User: How can a helical binder cover a greasy surface of helices and strands while also satisfying the charged side chains around it? My target is a STAS/SEC14 domain-containing protein from Hymenobacteraceae.

Target: MLKFETDFYQVALDESQQVALLHWKREVALPEFQEGSLALREVIREHQLSRWLINSTYKSFLSPEAEEWLNATMFTANEAKLQQHQIAFVMTEEKYQDMVHDYSLLRASHKNLPIEINYFTSIEEALHWLVHEQPMLS

Starting binder: SSKEKLRELMDNIRRLVRHGEGSVEEVEEALEEFLEAVVELAEEAEDDDDDDDEDNDMLFYAFLFFIYMRQMVAKYRKSQ

This is the structural model for those sequences.
Amino acid sequence: MLKFETDFYQVALDESQQVALLHWKREVALPEFQEGSLALREVIREHQLSRWLINSTYKSFLSPEAEEWLNATMFTANEAKLQQHQIAFVMTEEKYQDMVHDYSLLRASHKNLPIEINYFTSIEEALHWLVHEQPMLS
Amino acid sequence: SSKEKLRELMDNIRRLVRHGEGSVEEVEEALEEFLEAVVELAEEAEDDDDDDDEDNDMLFYAFLFFIYMRQMVAKYRKSQ
């Protein structure tokens, strides 16, 4: 279900899988980043979602202004009930290979946090992980 | 305070990533410490108040920060 769309972003809800999807259509300025991010947040809150996908295939950078906005907004926001979250980030094959090449992926171990964040090069792989790869909690 | 600690972690991450300082291991450790601090702060808020059920903005913005900063590590180190 399409929820919001402009010329620079789209937010959709997959109701059957309970996944929020944000698609960036291009690089964006700070006001555009704010608008798309807040639209995603609204869908997540409205439907109480714990699984979300960000398609950044067409947007590869976070500007210093956007970093500052995230910083400032985080500390003025109310804290929330901690829930299990899965977040998939979709990027180009080139950016993924750059990340893998410069990183020691041997350090992909995670602590027992109720949060999983993974990176993909296709929306299809990301969705498969979100709906089929559930964390095992003892 | 927990918020002061979180600000220091964010500032350190931004420095490490944007300036290409430290090893990749140091950046990954800083990012993990940031997530732990975020979780810890969220747990403190749950202990304190039952009314605060609709606003979970802190976690949303923290996860966006983590996702993008980690993704940009290679960019800044490659451009040096």

Reply: It has to bury nonpolar surface without stranding polar groups away from water. All structures and verdicts here come from computation, with no affinity measured. Each binder mutant is compared with the template, the best design so far.

User: What do R14Q, E25D, D55S and V73M do?

Reply: Predicted affinity falls. Binder Arg14 trades salt bridges with target Glu67 and Glu68 for glutamine's hydrogen bond to target Asn71, plausibly a poor exchange beside an acidic patch. Positions 25 and 55 are peripheral, and 73 still meets target Tyr103.

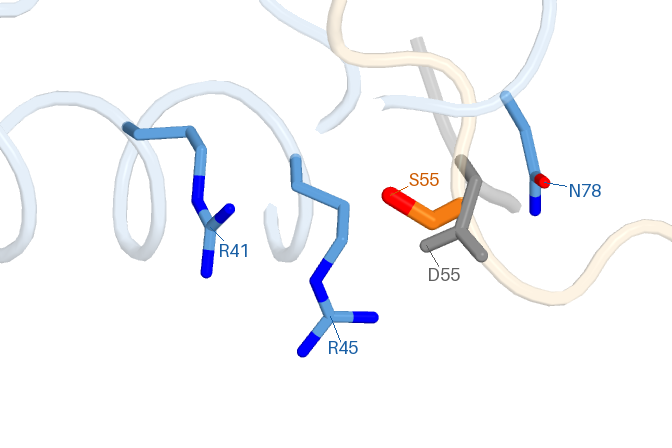
D55S is shown with the old side chain gray, the new one orange, and target Arg41, Arg45 and Asn78 blue. Only one of the repeated predictions is pictured each time, with dashes for its possible hydrogen bonds; only those that persist from model to model count as bonds in the text.

User: And R14F, E28F, L41R and E54Y?

Reply: This mutant comes out far behind in the prediction. Binder Phe14 lies against target Glu67 but cannot pair with its charge. Broader packing at 28 and a salt bridge from 41 to target Glu79 apparently fail to compensate.

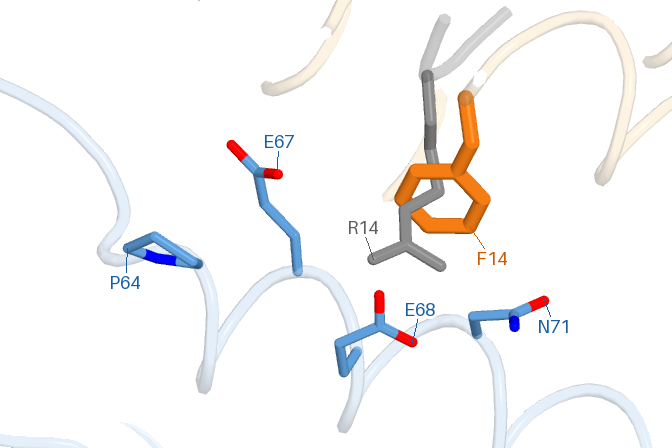
R14F appears with target Pro64, Glu67, Glu68 and Asn71.

User: What about M10V, Y61D, A62Q and F63N?

Reply: Predicted affinity falls sharply, and no reliable pose emerges. In the template, positions 10, 61 and 62 gather around target Met74, while 63 meets target Trp52, His85, Ile87 and Ile115. Polar replacements probably suit these largely hydrophobic surfaces poorly.

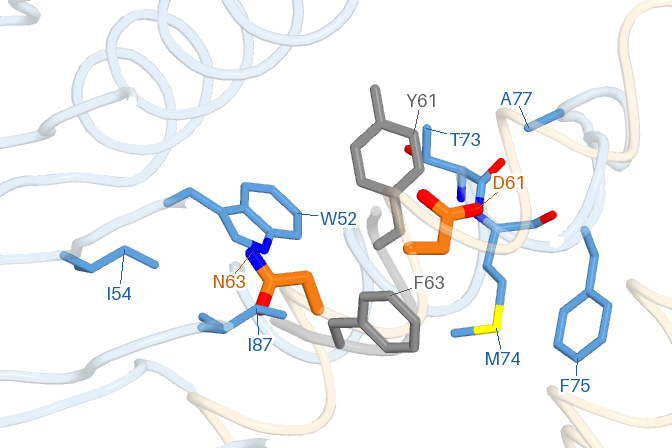
Y61D and F63N are laid onto the template's pose near target Trp52, Met74 and Ile87.

User: How do E43V, L64F, M69L and K75T fare?

Reply: The mutant is expected to be a much weaker binder. Position 64, on the third helix, keeps target Leu70 and now also reaches Leu22, Phe33, Ser37 and Ile54. Meanwhile 69 withdraws from target Glu67, and 75 leaves target Phe61. The larger ring may crowd the site despite its added contacts.

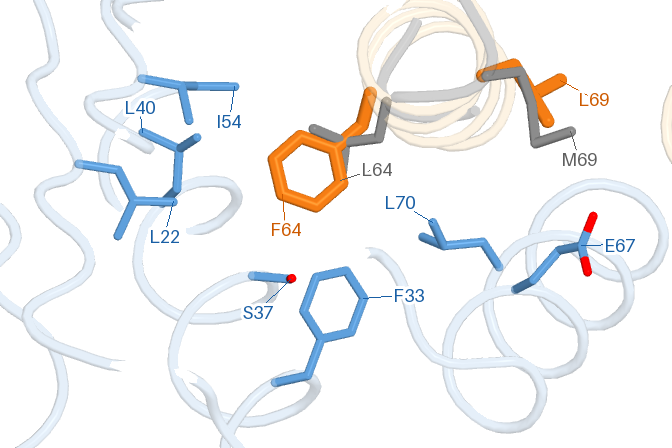
L64F and M69L are drawn with target Phe33, Ile54, Glu67 and Leu70.

User: And N56L, F63L, F66Y and M72R?

Reply: Predicted affinity is essentially unchanged, so the template stays. Binder Leu63 retains target Trp52, Ile87 and Ile115, suggesting that an aliphatic group can serve here. Binder Arg72 gains a salt bridge to target Glu67, but other contacts disappear, including that between position 59 and target Leu82.

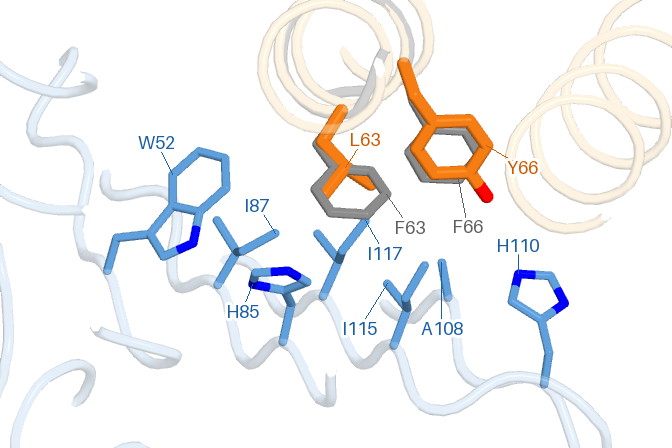
F63L and F66Y appear with target Trp52, Ile87, Ile115 and Ile117.

User: What happens with M58F, Y61F, I67P and A74G?

Reply: Predicted affinity is far lower, and the pose shifts. Binder Ile67 rests on the target's strand residues Ile87, Phe89 and Ile117, of which proline keeps only Phe89. Glycine at 74 loses target Asp98. Proline lacks a backbone NH and may distort the third helix, though its effect is not isolated.

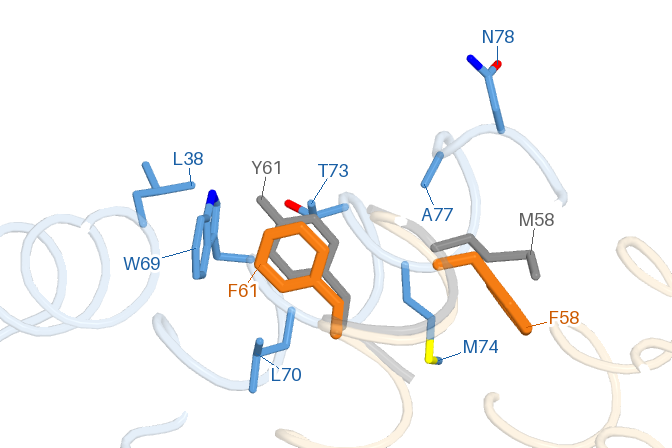
Y61F and M58F are shown with target Trp69, Leu70, Thr73 and Met74.

User: How about L6Y, D11S, R14Q and E25R?

Reply: It comes out behind in the prediction. Binder Tyr6 adds target Met74 and binder Arg25 reaches target Leu106, but position 14 again gives up its salt bridges. Positions 3 and 10 also lose target Phe75, so the first helix may sit less well.

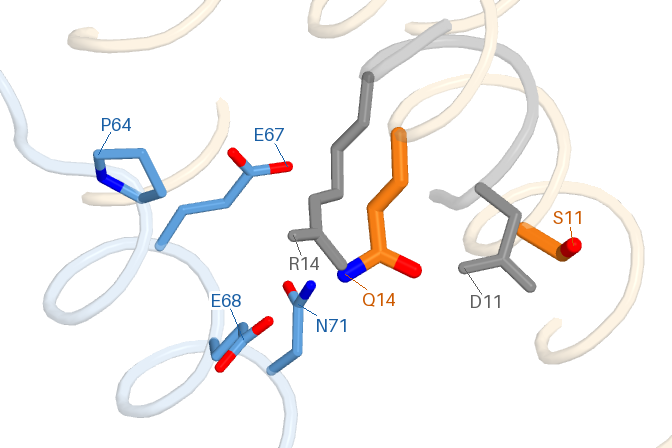
R14Q and D11S appear with target Glu67, Glu68 and Asn71.

User: And K3S, Y61A, I67V and K78F?

Reply: Predicted affinity falls steeply. Alanine at 61 no longer reaches target Arg41 or Trp69, valine at 67 loses target Ile87, and position 78 forfeits its salt bridge to target Asp98. Thinner packing and lost charge pairing could both contribute.

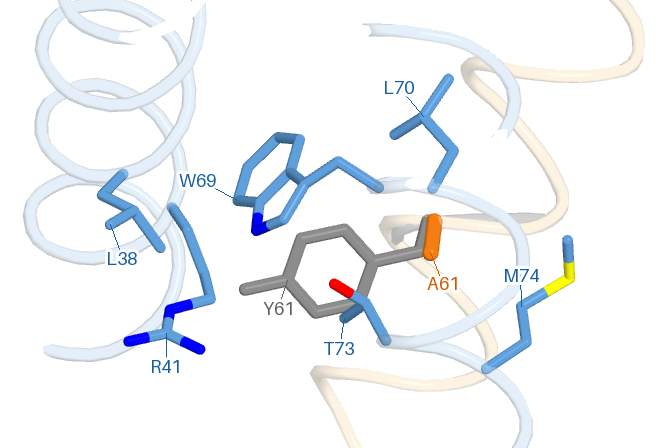
Y61A is drawn among target Arg41, Trp69, Leu70 and Met74.

User: What of M58F, Y61F, R70M and V73F?

Reply: A weaker binder is expected. Binder Phe58 and Phe61 keep their predecessors' packing partners. Position 70 moves from target Tyr119 to Met99 and Leu106, and 73 from target Tyr103 to Asp102. The missing hydroxyl at 61 might matter, but the contacts offer no clear explanation.

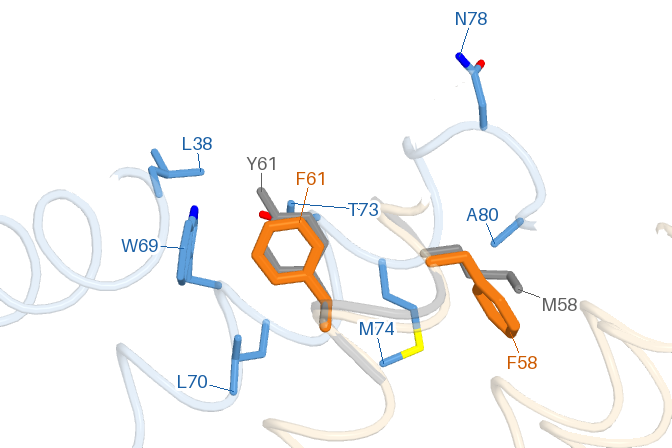
Y61F and M58F appear with target Trp69, Thr73, Met74 and Asn78.

User: What do E28D, L35I, F60E and F66L do?

Reply: Predicted affinity is much lower, with no dependable placement of the binder. The template's Phe60 nestles among target Ser37, Leu40, Arg41, Ile44 and Trp52. Burying a carboxylate there is probably costly, even with an arginine nearby.

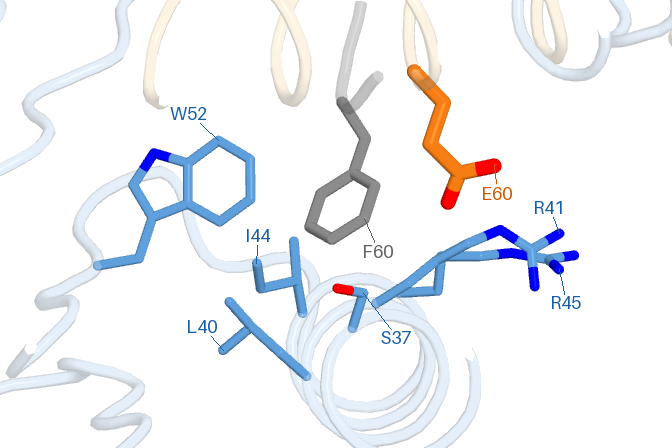
F60E is overlaid on the template's pose beside target Leu40, Arg41, Ile44 and Trp52.

User: And R14F, R18E, D55V and Y68R?

Reply: This one lands far behind in the prediction, its pose uncertain. Binder Tyr68 normally hydrogen-bonds to target Trp24 and Ser56 while contacting target Phe33, Leu62 and Phe89, a setting that seems ill suited to arginine. The mutations at 14 and 18 also remove positive partners of target Glu67.

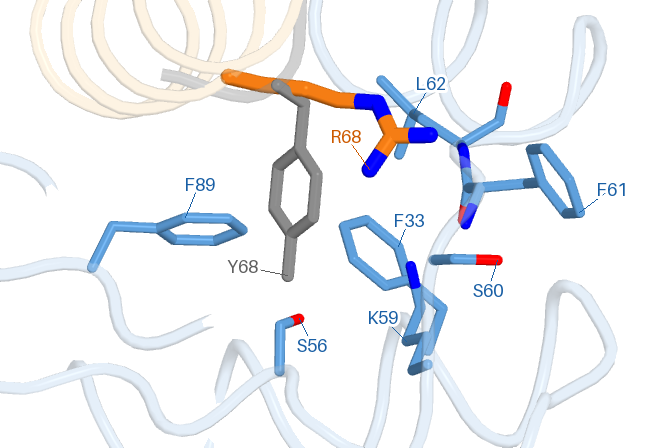
Y68R is laid onto the template's pose among target Phe33, Ser56, Leu62 and Phe89.

User: How about V17L, D52N, Q71E and R77K?

Reply: Predicted affinity rises, and this mutant becomes the template. Position 71 gives up a hydrogen bond to the backbone of target Ser60, keeps target Phe89 and Met91, and adds target Phe61 and a salt bridge to Lys95. That charge pair is a plausible cause, since 17 and 52 make no lasting contact and 77 only grazes the target, but all four mutations carry forward together.

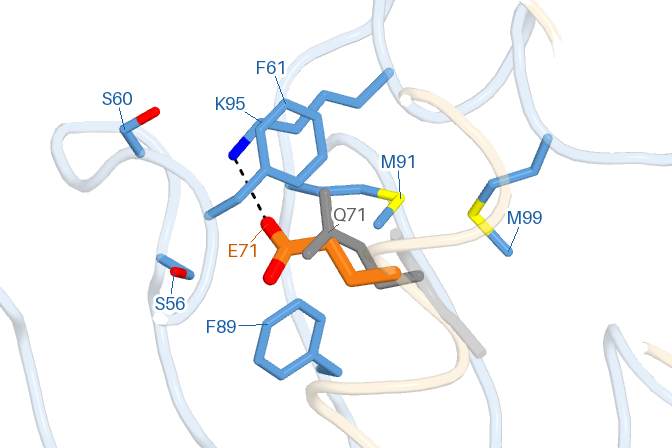
Q71E is shown with target Ser60, Phe61, Phe89, Met91 and Lys95.

User: What happens with L6V, D51N, F60I and I67Y?

Reply: Predicted affinity falls a long way, leaving no trustworthy pose. Isoleucine at 60 may fill the space by target Trp52 poorly, while tyrosine at 67 may be too bulky against target Ile87, Phe89 and Ile117.

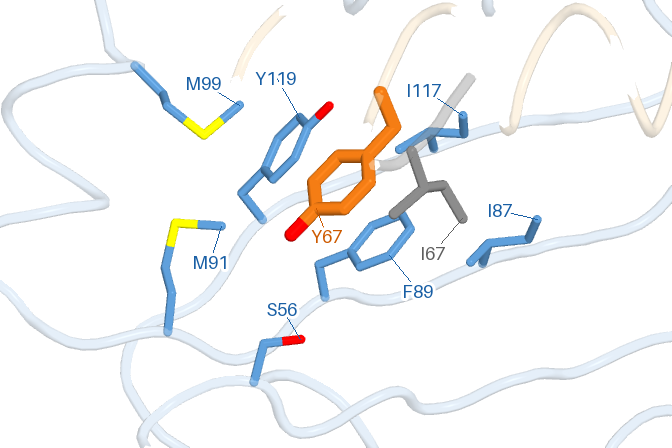
I67Y appears with target Ile87, Phe89, Ile117 and Tyr119.

User: And M58F, F66Y, A74G and K75Q?

Reply: The mutant comes out ahead in the prediction and becomes the template. Positions 58, 66 and 75 keep target Met74, Ile117 and Phe61, respectively, but 58 and 66 lose other partners and glycine at 74 sheds most of alanine's packing. The contacts do not explain the gain. M58F and A74G also occur in losing mutants, so a group's result cannot be assigned to each member.

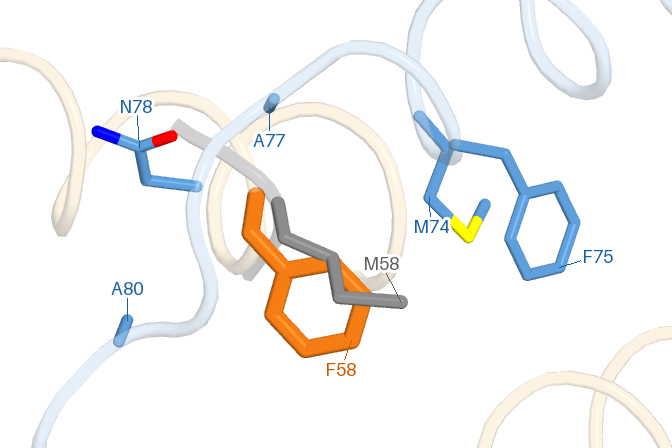
M58F is drawn with target Met74, Phe75 and Ala77.

User: What about R14S, R18M, F58L and E71Y?

Reply: It is expected to be a far weaker binder. Positions 14 and 18 lose their salt bridges to target Glu67, although the serine hydrogen-bonds to it. Binder Tyr71 finds the backbone of target Ser56 and Lys59 but has no charge for target Lys95. These neutral contacts seem poor substitutes for ion pairs.

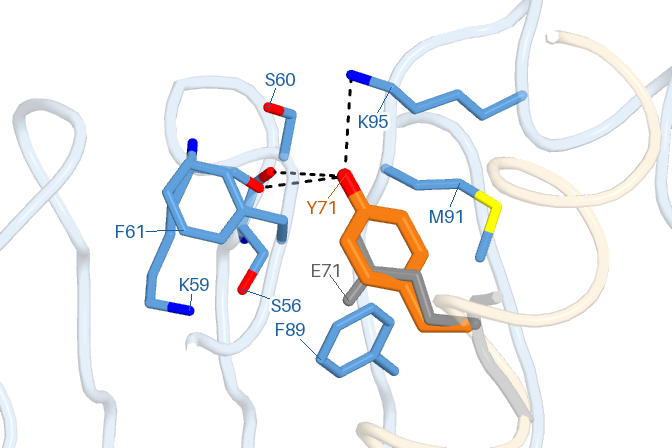
E71Y appears with target Ser56, Lys59, Phe89 and Lys95.

User: How do L59Y, F60V, Y66R and K78E fare?

Reply: Predicted affinity is far lower, and the binding arrangement is unresolved. Judging from the template, valine at 60 may leave a gap by target Trp52, arginine at 66 brings charge to target Ile117, and glutamate at 78 may repel target Glu94 and Asp98, the lysine's partners.

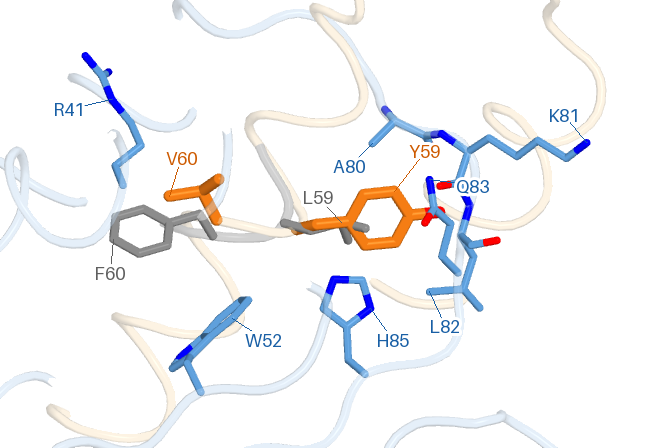
F60V and L59Y are overlaid on the template's pose near target Arg41, Trp52 and Leu82.

User: And F60L, F63R, F65L and Y66M?

Reply: The prediction puts it far behind, without a convincing pose. The third helix loses aromatic rings that cover target Trp52, Met74 and Ile117. Arginine at 63 would also push a charge toward target Ile87 and Ile115, probably a harsher change than the leucine tolerated earlier.

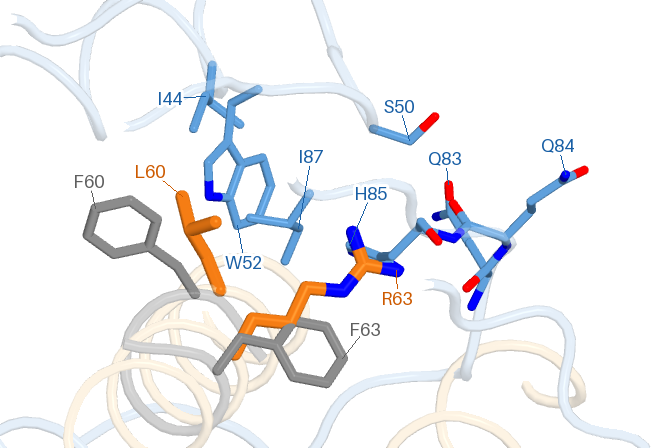
F60L and F63R are laid onto the template's pose beside target Ile44, Trp52, His85 and Ile87.

User: Which design is best overall?

Reply: The one carrying V17L, D52N, M58F, F66Y, Q71E, A74G, K75Q and R77K. Its predicted affinity is much higher than the starting binder's, and its interface is modelled with confidence.

Final binder: SSKEKLRELMDNIRRLLRHGEGSVEEVEEALEEFLEAVVELAEEAEDDDDDNDEDNDFLFYAFLFYIYMREMVGQYKKSQ

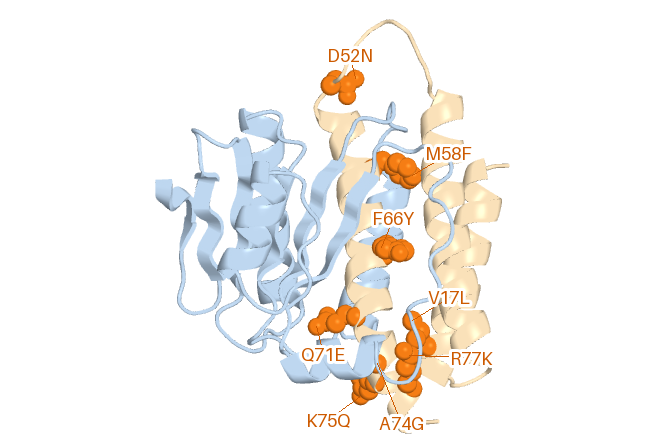
The final complex shows the target in pale blue and the binder in pale orange, with side chains that differ from the start as orange spheres.

User: What does this target want from a binder?

Reply: The predictions favor a hydrophobic face on the binder's third helix, though grouped mutations make each preference an inference. Binder Phe60 fits against target Leu40, Ile44 and Trp52. Binder Tyr61 and Tyr68 combine ring packing with hydrogen bonds to target Arg41 and Trp24, respectively. Against the target's strands, position 63 suits phenylalanine or leucine, and 67 suits isoleucine.

Around that face, they favor complementary charges: binder Arg14 and Arg18 for target Glu67, binder Glu71 for target Lys95, and binder Lys78 for target Glu94 and Asp98.

They disfavor removing those ion pairs, placing charge in the hydrophobic face, shrinking positions 60 or 61, and putting proline in the third helix. Extra bulk at 64 or 67 also looks risky, as this surface seems to reward a close fit more than sheer size.